Mutating a minibinder against an acyl-CoA thioester hydrolase

The binder covered a patch made of an exposed strand, a neighbouring helix and the loops that follow them, on an acyl-CoA thioester hydrolase from Pseudomonadota. Several arginines lay across this surface, among smaller nonpolar side chains.

Target sequence: MDEPLSLDSFPARVREKLRYCDTDRQGHVNNAVFSEMLEAGRVALFYDSAAPVADEGCAFALVRLELDLMAELFWPGHVDVGTGIVEIGRSSMTLVQLVCKEDGMPVAKARTVIVQLNQAARRSQPFSDAARAALSRHALPRQTQG

Starting minibinder sequence: GELEVSVYRKGDNVIVTLQKGKNKNSFTALLDKQIAQRVLLSKDLIYYASIEYDEDDKDKVKVIVADEKGNYKAFDLRIKEER

A model of the two together, with the target as the first chain:
Amino acid sequence: MDEPLSLDSFPARVREKLRYCDTDRQGHVNNAVFSEMLEAGRVALFYDSAAPVADEGCAFALVRLELDLMAELFWPGHVDVGTGIVEIGRSSMTLVQLVCKEDGMPVAKARTVIVQLNQAARRSQPFSDAARAALSRHALPRQTQG
Amino acid sequence: GELEVSVYRKGDNVIVTLQKGKNKNSFTALLDKQIAQRVLLSKDLIYYASIEYDEDDKDKVKVIVADEKGNYKAFDLRIKEER
């Protein structure tokens, strides 16, 4: 499965402002900040839609993050974070995320796995048809070859 | 027309076809993966589809198709051997 190289493919985008407090003396943004920016992208996907994404009584938990750092990021400025779904399992989903500078240059990409948890039961819960439908709206577009 | 969904096996893949009237488009899914896909049937007709394979019957699938407004339909289908 080919991963997108530009933000144009992503159904959800968020812009994040870089902060001086997250940099070293040369203005290089600490690598740990990428996970925070990726989280902001996921939050925007899950909570900014017009319809609830998670099933009633459920929350989403990150269980895996695979992060590829592609270029250094320097303060000041902004980045854009694209987030989209590539797989919806029984109770989990796989996301692809892309972080780009304002000029469109990719600086990081990630593959994340998120699980739907029933909060009261403290265990995973399969997606309902409604949840699957809501999540599907955030799927990355693919070339159909036709 | 009503939205129609069909599913065919093609090698190691499954082809999911959505059709509404004369508008038709397809996407490829792997036989053992549950994927989500944005499907464009025409300039103004966009659907979002996901496929879920049955745990016990490898020839059964559920396809959920949603529109941009959040309406959806579930299709319980059997995978056909394709041409």

All structures and outcomes here were predicted by computer, and no binding was measured. At each step, one or more mutations were made in the parent sequence, the best design up to that point. Residues numbered up to 83 below belong to the binder, and those with higher numbers to the target.

Step 1 put valine in place of Ile35, which sat on the binder's fourth strand and grazed target Val86, Glu87 and Ile88. The predicted interaction was undisturbed by the mutation, and the parent sequence was kept. Valine brushed only Val86, so the missing methyl group had probably contributed little.

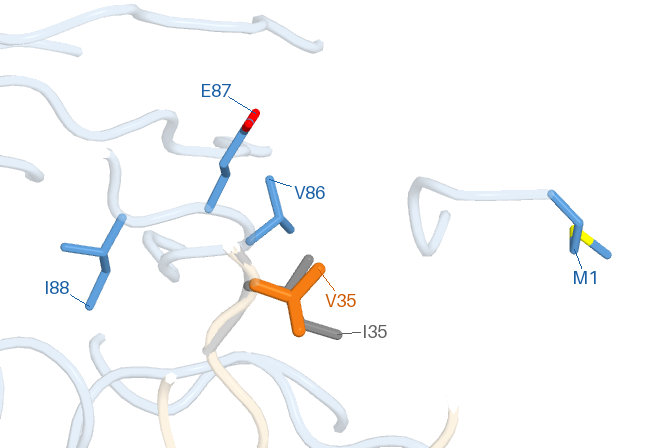
Valine (orange) in place of Ile35 (gray), with target Val86, Glu87 and Ile88 (blue). Here and below, any dashes link polar atoms that lie close in one sampled model; some don't hold up in repeat predictions, and the text doesn't count them.

Step 2 tried serine in place of Asn25, a third-strand residue with no lasting target contact. The binder ended up binding about as well as before in the prediction, so Asn25 stayed. Serine skimmed target Gln145 and Thr28 gained a hydrogen bond to it, while Glu52 lost its salt bridge to target Arg90. These shifts may have offset each other.

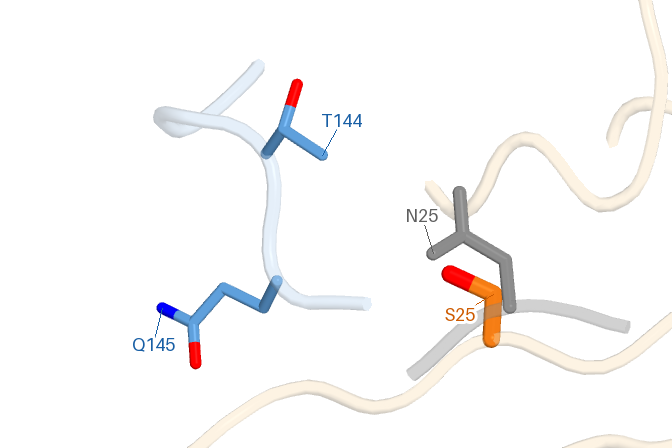
Serine in place of Asn25, with target Thr144 and Gln145.

Step 3 put lysine in place of Ala36, which rested against target Ile88 from the fourth strand. The variant was modelled as a severely compromised binder and was dropped. It could not be placed reliably on the target, probably because a long, charged side chain did not fit where a methyl group had met a nonpolar surface.

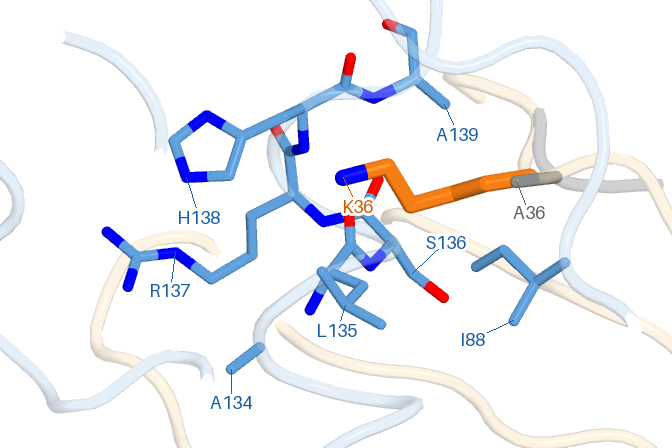
Lysine in place of Ala36, laid onto the earlier design's pose, with target Ile88 and Ala134 through Ala139.

Step 4 tried aspartate in place of Glu52, a fifth-strand residue that formed salt bridges with target Arg90 and Arg132 and lay against the latter. The mutation left the predicted strength of the interaction essentially alone and was not kept. Aspartate still touched Arg132 but paired only with Arg90, which also gained a hydrogen bond to the backbone of Tyr53. The salt bridge to Arg132 thus seemed dispensable.

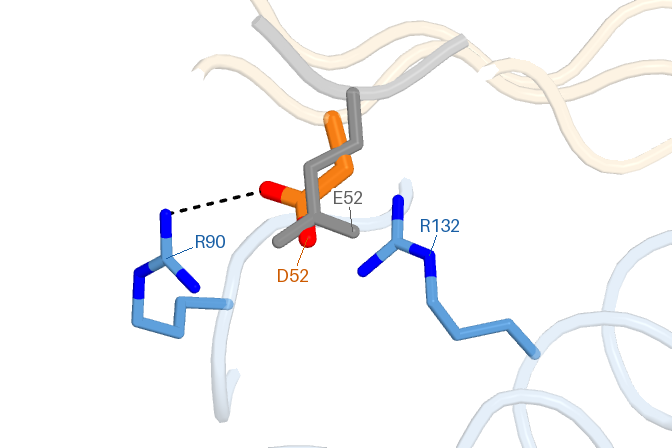
Aspartate in place of Glu52, with target Arg90 and Arg132.

Step 5 combined lysine in place of Leu40, which made no steady contact from the fourth strand, with valine in place of Glu52, the partner of those two arginines. With both, the binder was expected to bind more tightly, and it became the parent sequence. Lys40 stayed clear of the target, while Val52 gave up both salt bridges but still leaned on Arg132. Arginine has a hydrocarbon stem that may suit a nonpolar neighbour, although neither mutation was tested alone.

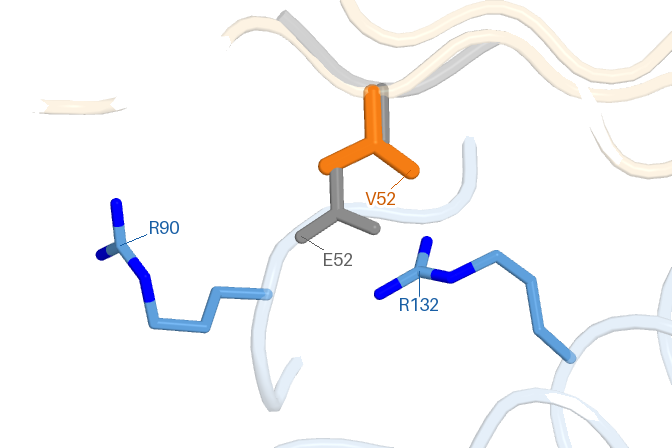
Valine in place of Glu52, with target Arg90 and Arg132.

Step 6 put leucine in place of Tyr48, whose ring reached from the fifth strand to Ser136 and Arg137 on the target helix. Next to the parent sequence, the variant was predicted to bind far worse, and it was discarded. No dependable bound arrangement emerged, suggesting that a shorter, branched side chain could not stand in for the flat ring.

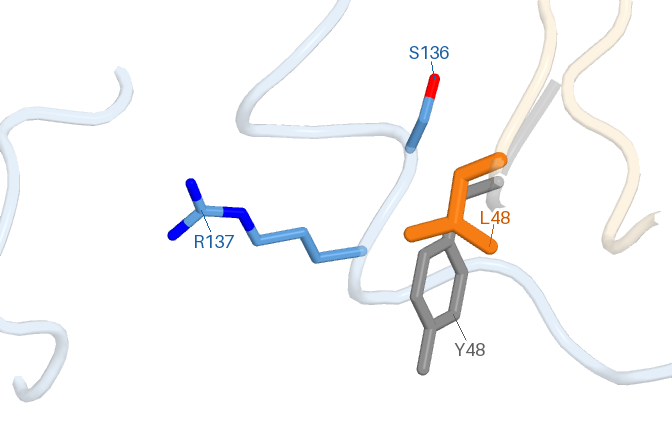
Leucine in place of Tyr48, with target Ser136 and Arg137.

Step 7 brought valine in place of Ile35, proline in place of Arg38 and alanine in place of Tyr72. Ile35 had grazed target Val86, and Arg38, also on the fourth strand, had rested on Pro141. Tyr72, on the seventh, had covered target Asp129, Ala130 and Ala133 and hydrogen-bonded to the Ala130 backbone. Due to these mutations, the modelled interaction was badly undermined, and none was kept. The binder's placement became uncertain. Proline may have distorted the strand, or losing the ring may have uncovered the helix.

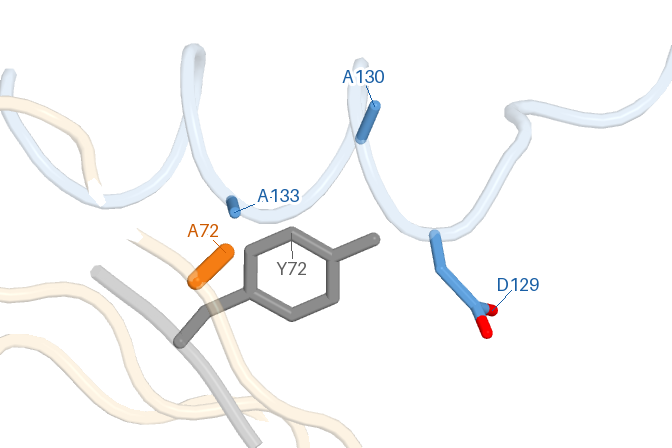
Alanine in place of Tyr72, with target Asp129, Ala130 and Ala133.

Step 8 paired lysine in place of Gln34 with leucine in place of Tyr48, the ring on the target helix. Gln34, in a loop, had touched target Gly89 and shared a backbone hydrogen bond with Ile88. The binder ended up with far worse predicted binding, and the parent sequence stood. No clear docking position was found. Leu48 alone had done similar damage, so little could be learned about Lys34.

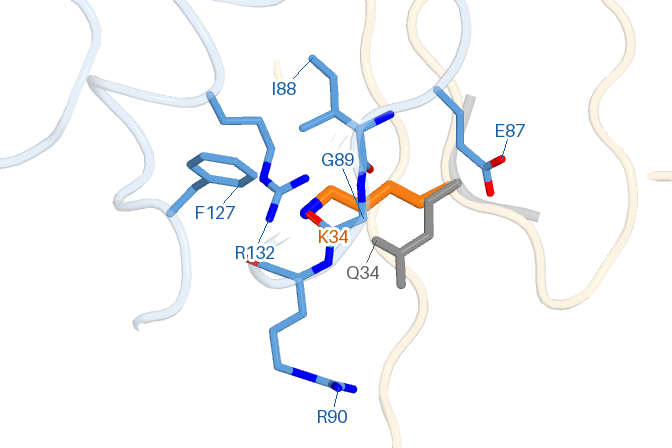
Lysine in place of Gln34, laid onto the earlier design's pose, with target Glu87, Ile88, Gly89 and Arg90.

Step 9 tried valine in place of Ile35, lysine in place of Gln37 and arginine in place of Glu55. Ile35 had brushed target Val86, fourth-strand Gln37 had lain against Arg142, and Glu55 had formed a salt bridge to Arg90 from a loop. The variant behaved as a compromised binder in the prediction and was set aside. It had no trustworthy bound structure, but new positive charges facing two target arginines were a plausible cause.

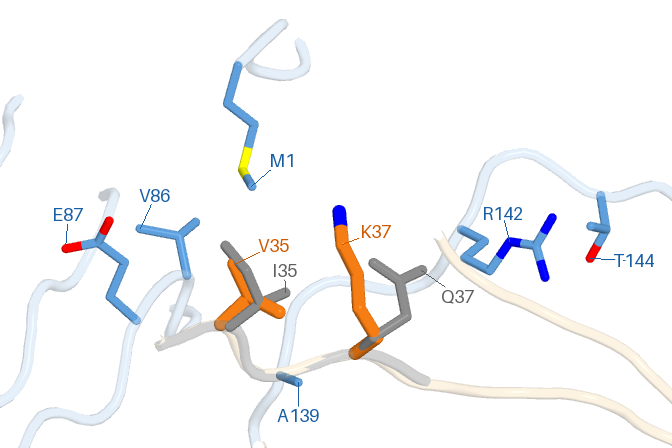
Lysine in place of Gln37 and valine in place of Ile35, with target Val86, Glu87 and Arg142.

Step 10 put glutamine in place of Asn25, which still lacked a steady partner. This left computed binding about where it was, and the parent sequence was retained. Glutamine only just reached target Thr144 and Gln145. As with serine, such a light touch at the rim apparently mattered little.

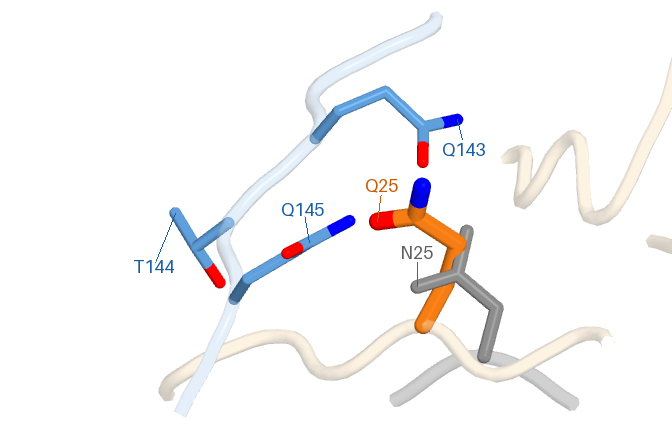
Glutamine in place of Asn25, with target Gln143, Thr144 and Gln145.

Step 11 joined alanine in place of Arg38, which rested on target Pro141, with leucine in place of Ile51, a fifth-strand residue without a stable contact. With this pair, tighter binding was expected, and both were carried forward. Ala38 still touched Pro141 and formed a backbone-to-backbone hydrogen bond with target Leu140, whose backbone also bonded to Gln37. Leu51 grazed target Ile88. The smaller residue may have let the backbones meet, or leucine may have adjusted the sheet's fit.

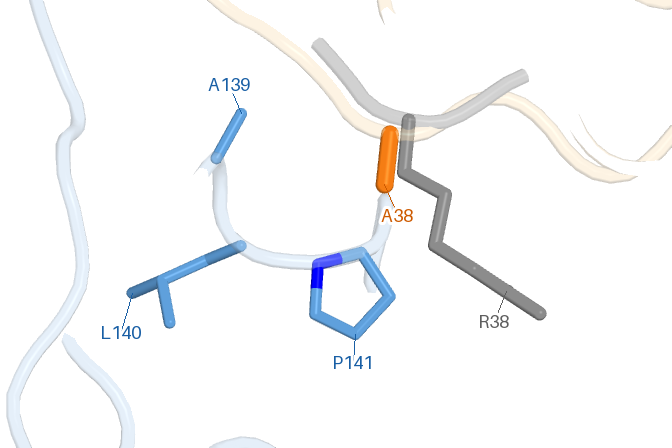
Alanine in place of Arg38, with target Ala139, Leu140 and Pro141.

Step 12 restored arginine in place of Ala38, the partner of target Leu140 and Pro141, and leucine in place of Lys40, which had no regular partner. Next to the parent sequence, the variant was predicted to bind about equally well, so Ala38 and Lys40 remained. Arg38 touched Pro141, but both hydrogen bonds to Leu140 vanished. This hinted that the earlier gains owed more to Val52 and Leu51 than to their companions, though the faint contact of Leu51 hardly explained a benefit.

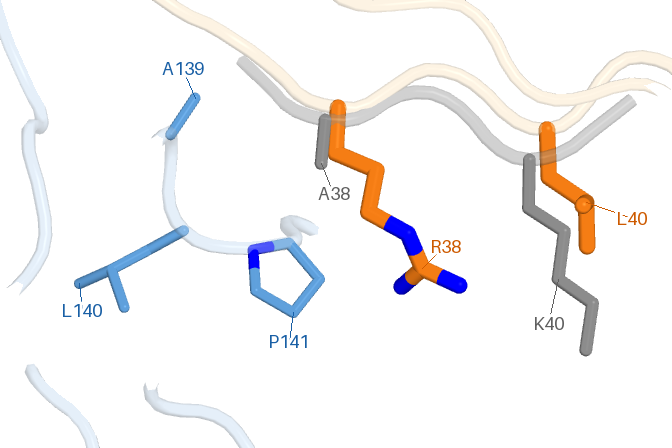
Arginine in place of Ala38 and leucine in place of Lys40, with target Ala139, Leu140 and Pro141.

Step 13 introduced tyrosine in place of Gln34, beside target Ile88 and Gly89, and tryptophan in place of Ser50, which met target Arg132 from the fifth strand. Due to the two mutations, the predicted interaction was greatly undermined, and both were rejected. The binder found no well-defined seat. Either ring could have crowded the interface.

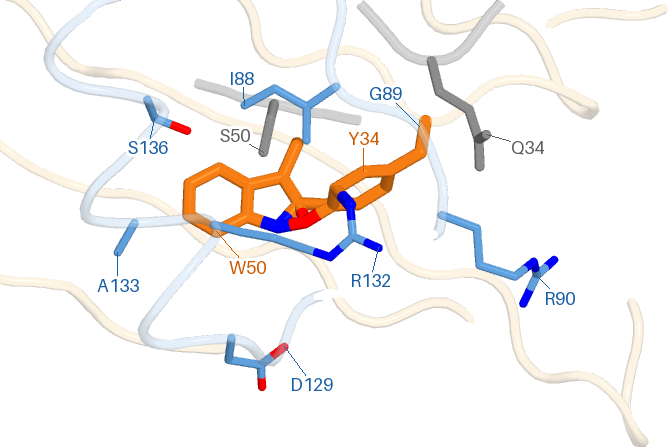
Tyrosine in place of Gln34 and tryptophan in place of Ser50, with target Ile88, Gly89, Arg132 and Ser136.

Step 14 put aspartate in place of Gln34, alanine in place of Gln37 and asparagine in place of Asp59. Gln34 had contacted target Ile88 and Gly89, Gln37 had touched Arg142 and hydrogen-bonded to the Leu140 and Pro141 backbones, and the loop residue Asp59 had no steady contact. The binder ended up binding better in the model and became the parent sequence.

Asp34 and Ala37 lost their predecessors' hydrogen bonds but stayed against Gly89 and Arg142 respectively, and Asn59 remained unengaged. Lys33 and Ala36 now pressed on target Glu87, and Ile35 on Arg142. The segment seemed to have settled more snugly, perhaps helped by an acid near target Arg90, but no single mutation could be credited.

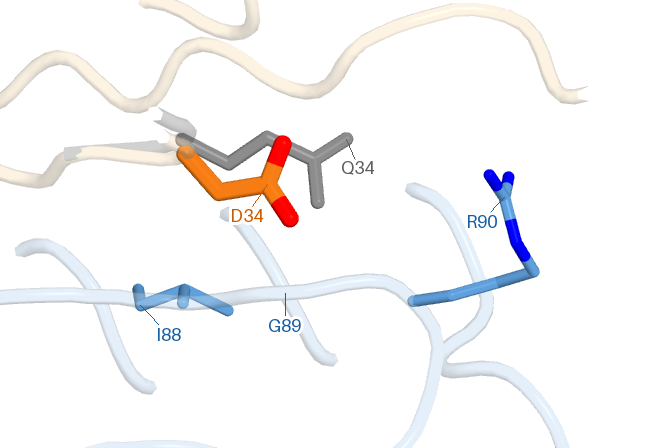
Aspartate in place of Gln34, with target Ile88, Gly89 and Arg90.

Step 15 tried tryptophan in place of Val52, which by then touched target Gly89 and Arg132. The variant was modelled as an improved binder and became the parent sequence. Tryptophan lay against Arg132 alone. Its broad ring probably covered the arginine better than valine or either acid had, and aromatic faces generally attract positive groups.

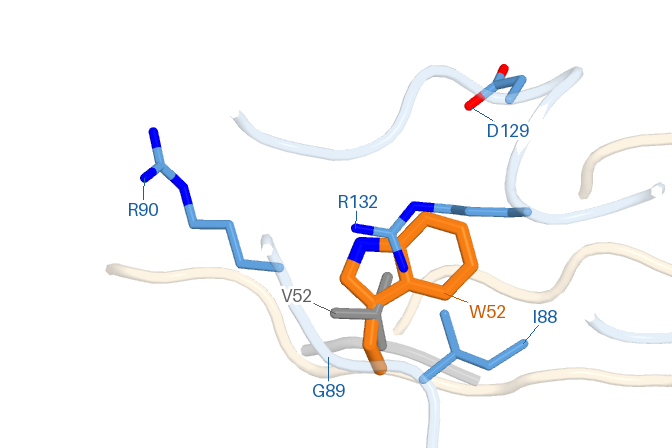
Tryptophan in place of Val52, with target Gly89, Arg90 and Arg132.

Step 16 combined tryptophan in place of Phe27, glutamate in place of Thr28 and arginine in place of Glu55. On the third strand, Phe27 had rested on target Arg142 and Thr28 had no lasting contact, while Glu55 had paired with target Arg90. The combination sharply weakened the predicted interaction and was dropped. Trp27 only skimmed Arg142 and Thr144, Glu28 grazed Thr144, and Arg55 sat against the like-charged Arg90. Ala36 lost its backbone bond to target Val86 and its contact with Glu87, and Ser50 left Ile88. Repulsion at position 55 would fit step 9 too, though the larger ring may also have disturbed the fit.

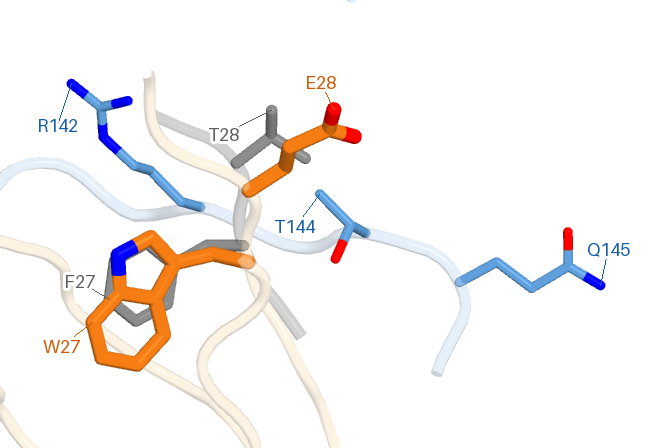
Tryptophan in place of Phe27 and glutamate in place of Thr28, with target Arg142, Thr144 and Gln145.

Step 17 put valine in place of Trp52, the partner of target Arg132, and alanine in place of Tyr72, which covered target Asp129, Ala130 and Ala133. With these mutations, the binder was expected to bind much less tightly, and neither was kept. Val52 touched Gly89 and Arg132, Ala72 scarcely reached Ala133, and Phe27 came away from Arg142. The loss exceeded the gain in step 15, suggesting that the tyrosine ring mattered too.

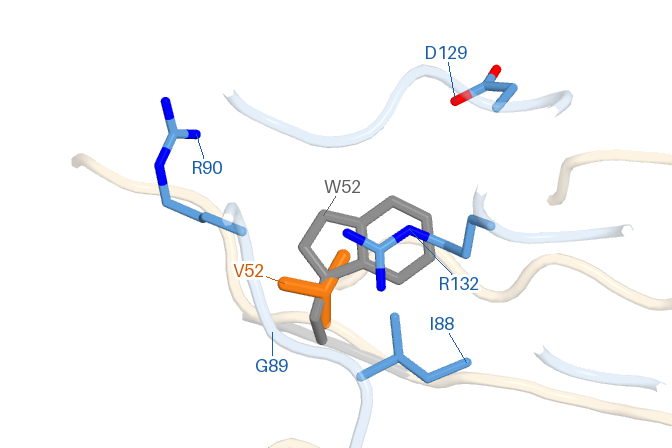
Valine in place of Trp52, with target Gly89, Asp129 and Arg132.

Step 18 tried valine in place of Ile35 and glutamine in place of Ala37, replacing two residues that lay against target Arg142. Next to the parent sequence, the variant was predicted to bind worse, and it was not adopted. Val35 merely brushed target Val86, Glu87 and Ile88, while Gln37 touched Arg142 and bonded to the Leu140 backbone. Phe27 lost its contact with Arg142, and the backbone bonds from Ser26 to Thr144 and from Ala38 to Arg142 disappeared. Valine had been harmless in step 1, so either glutamine was responsible or Ile35 had become more important.

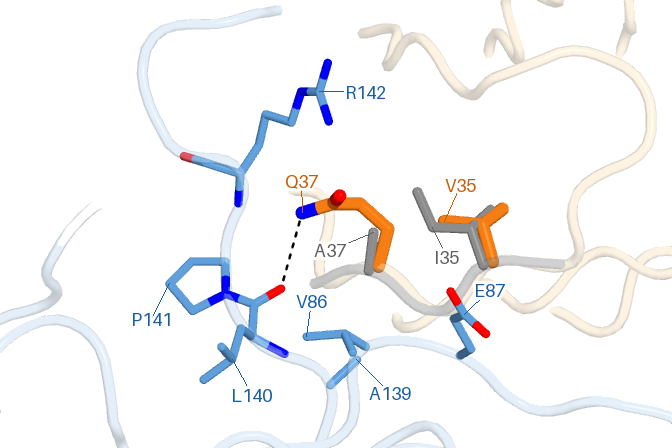
Glutamine in place of Ala37 and valine in place of Ile35, with target Val86, Glu87, Leu140 and Arg142.

The best design overall came from step 15 and carried Asp34, Ala37, Ala38, Lys40, Leu51, Trp52 and Asn59. It was predicted to bind far better than the starting design, with a confidently modelled interface.

Final sequence: GELEVSVYRKGDNVIVTLQKGKNKNSFTALLDKDIAAAVKLSKDLIYYASLWYDEDDKNKVKVIVADEKGNYKAFDLRIKEER

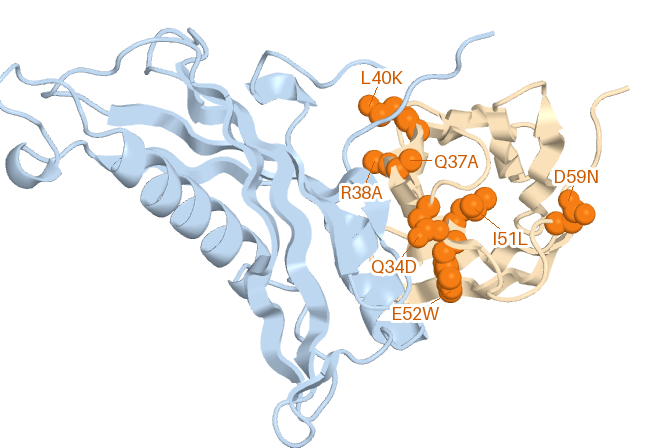
The whole final complex, with the target pale blue, the binder pale orange and side chains that differ from the start as orange spheres.

Along the target helix, the predictions favored aromatic side chains: Tyr48 against Ser136 and Arg137, Trp52 against Arg132, and probably Tyr72 over Asp129, Ala130 and Ala133. Ile64 and Ala66 also lay on this helix but were never varied. On the binder's fourth strand, the favored design had alanine at 36, 37 and 38, with backbone hydrogen bonds to target Val86, Leu140 and Arg142, while Phe27 and Ile35 gave Arg142 nonpolar neighbours. Small size appeared most important at 36, whereas 38 tolerated arginine. At the edge, Glu55 paired with target Arg90 and Lys33 with target Glu87.

The predictions argued most directly against lysine at 36 and leucine at 48. On evidence from combined mutations only, they also disfavored positive charges at 37 and 55, proline at 38, alanine at 72, and larger rings at 27, 34 and 50.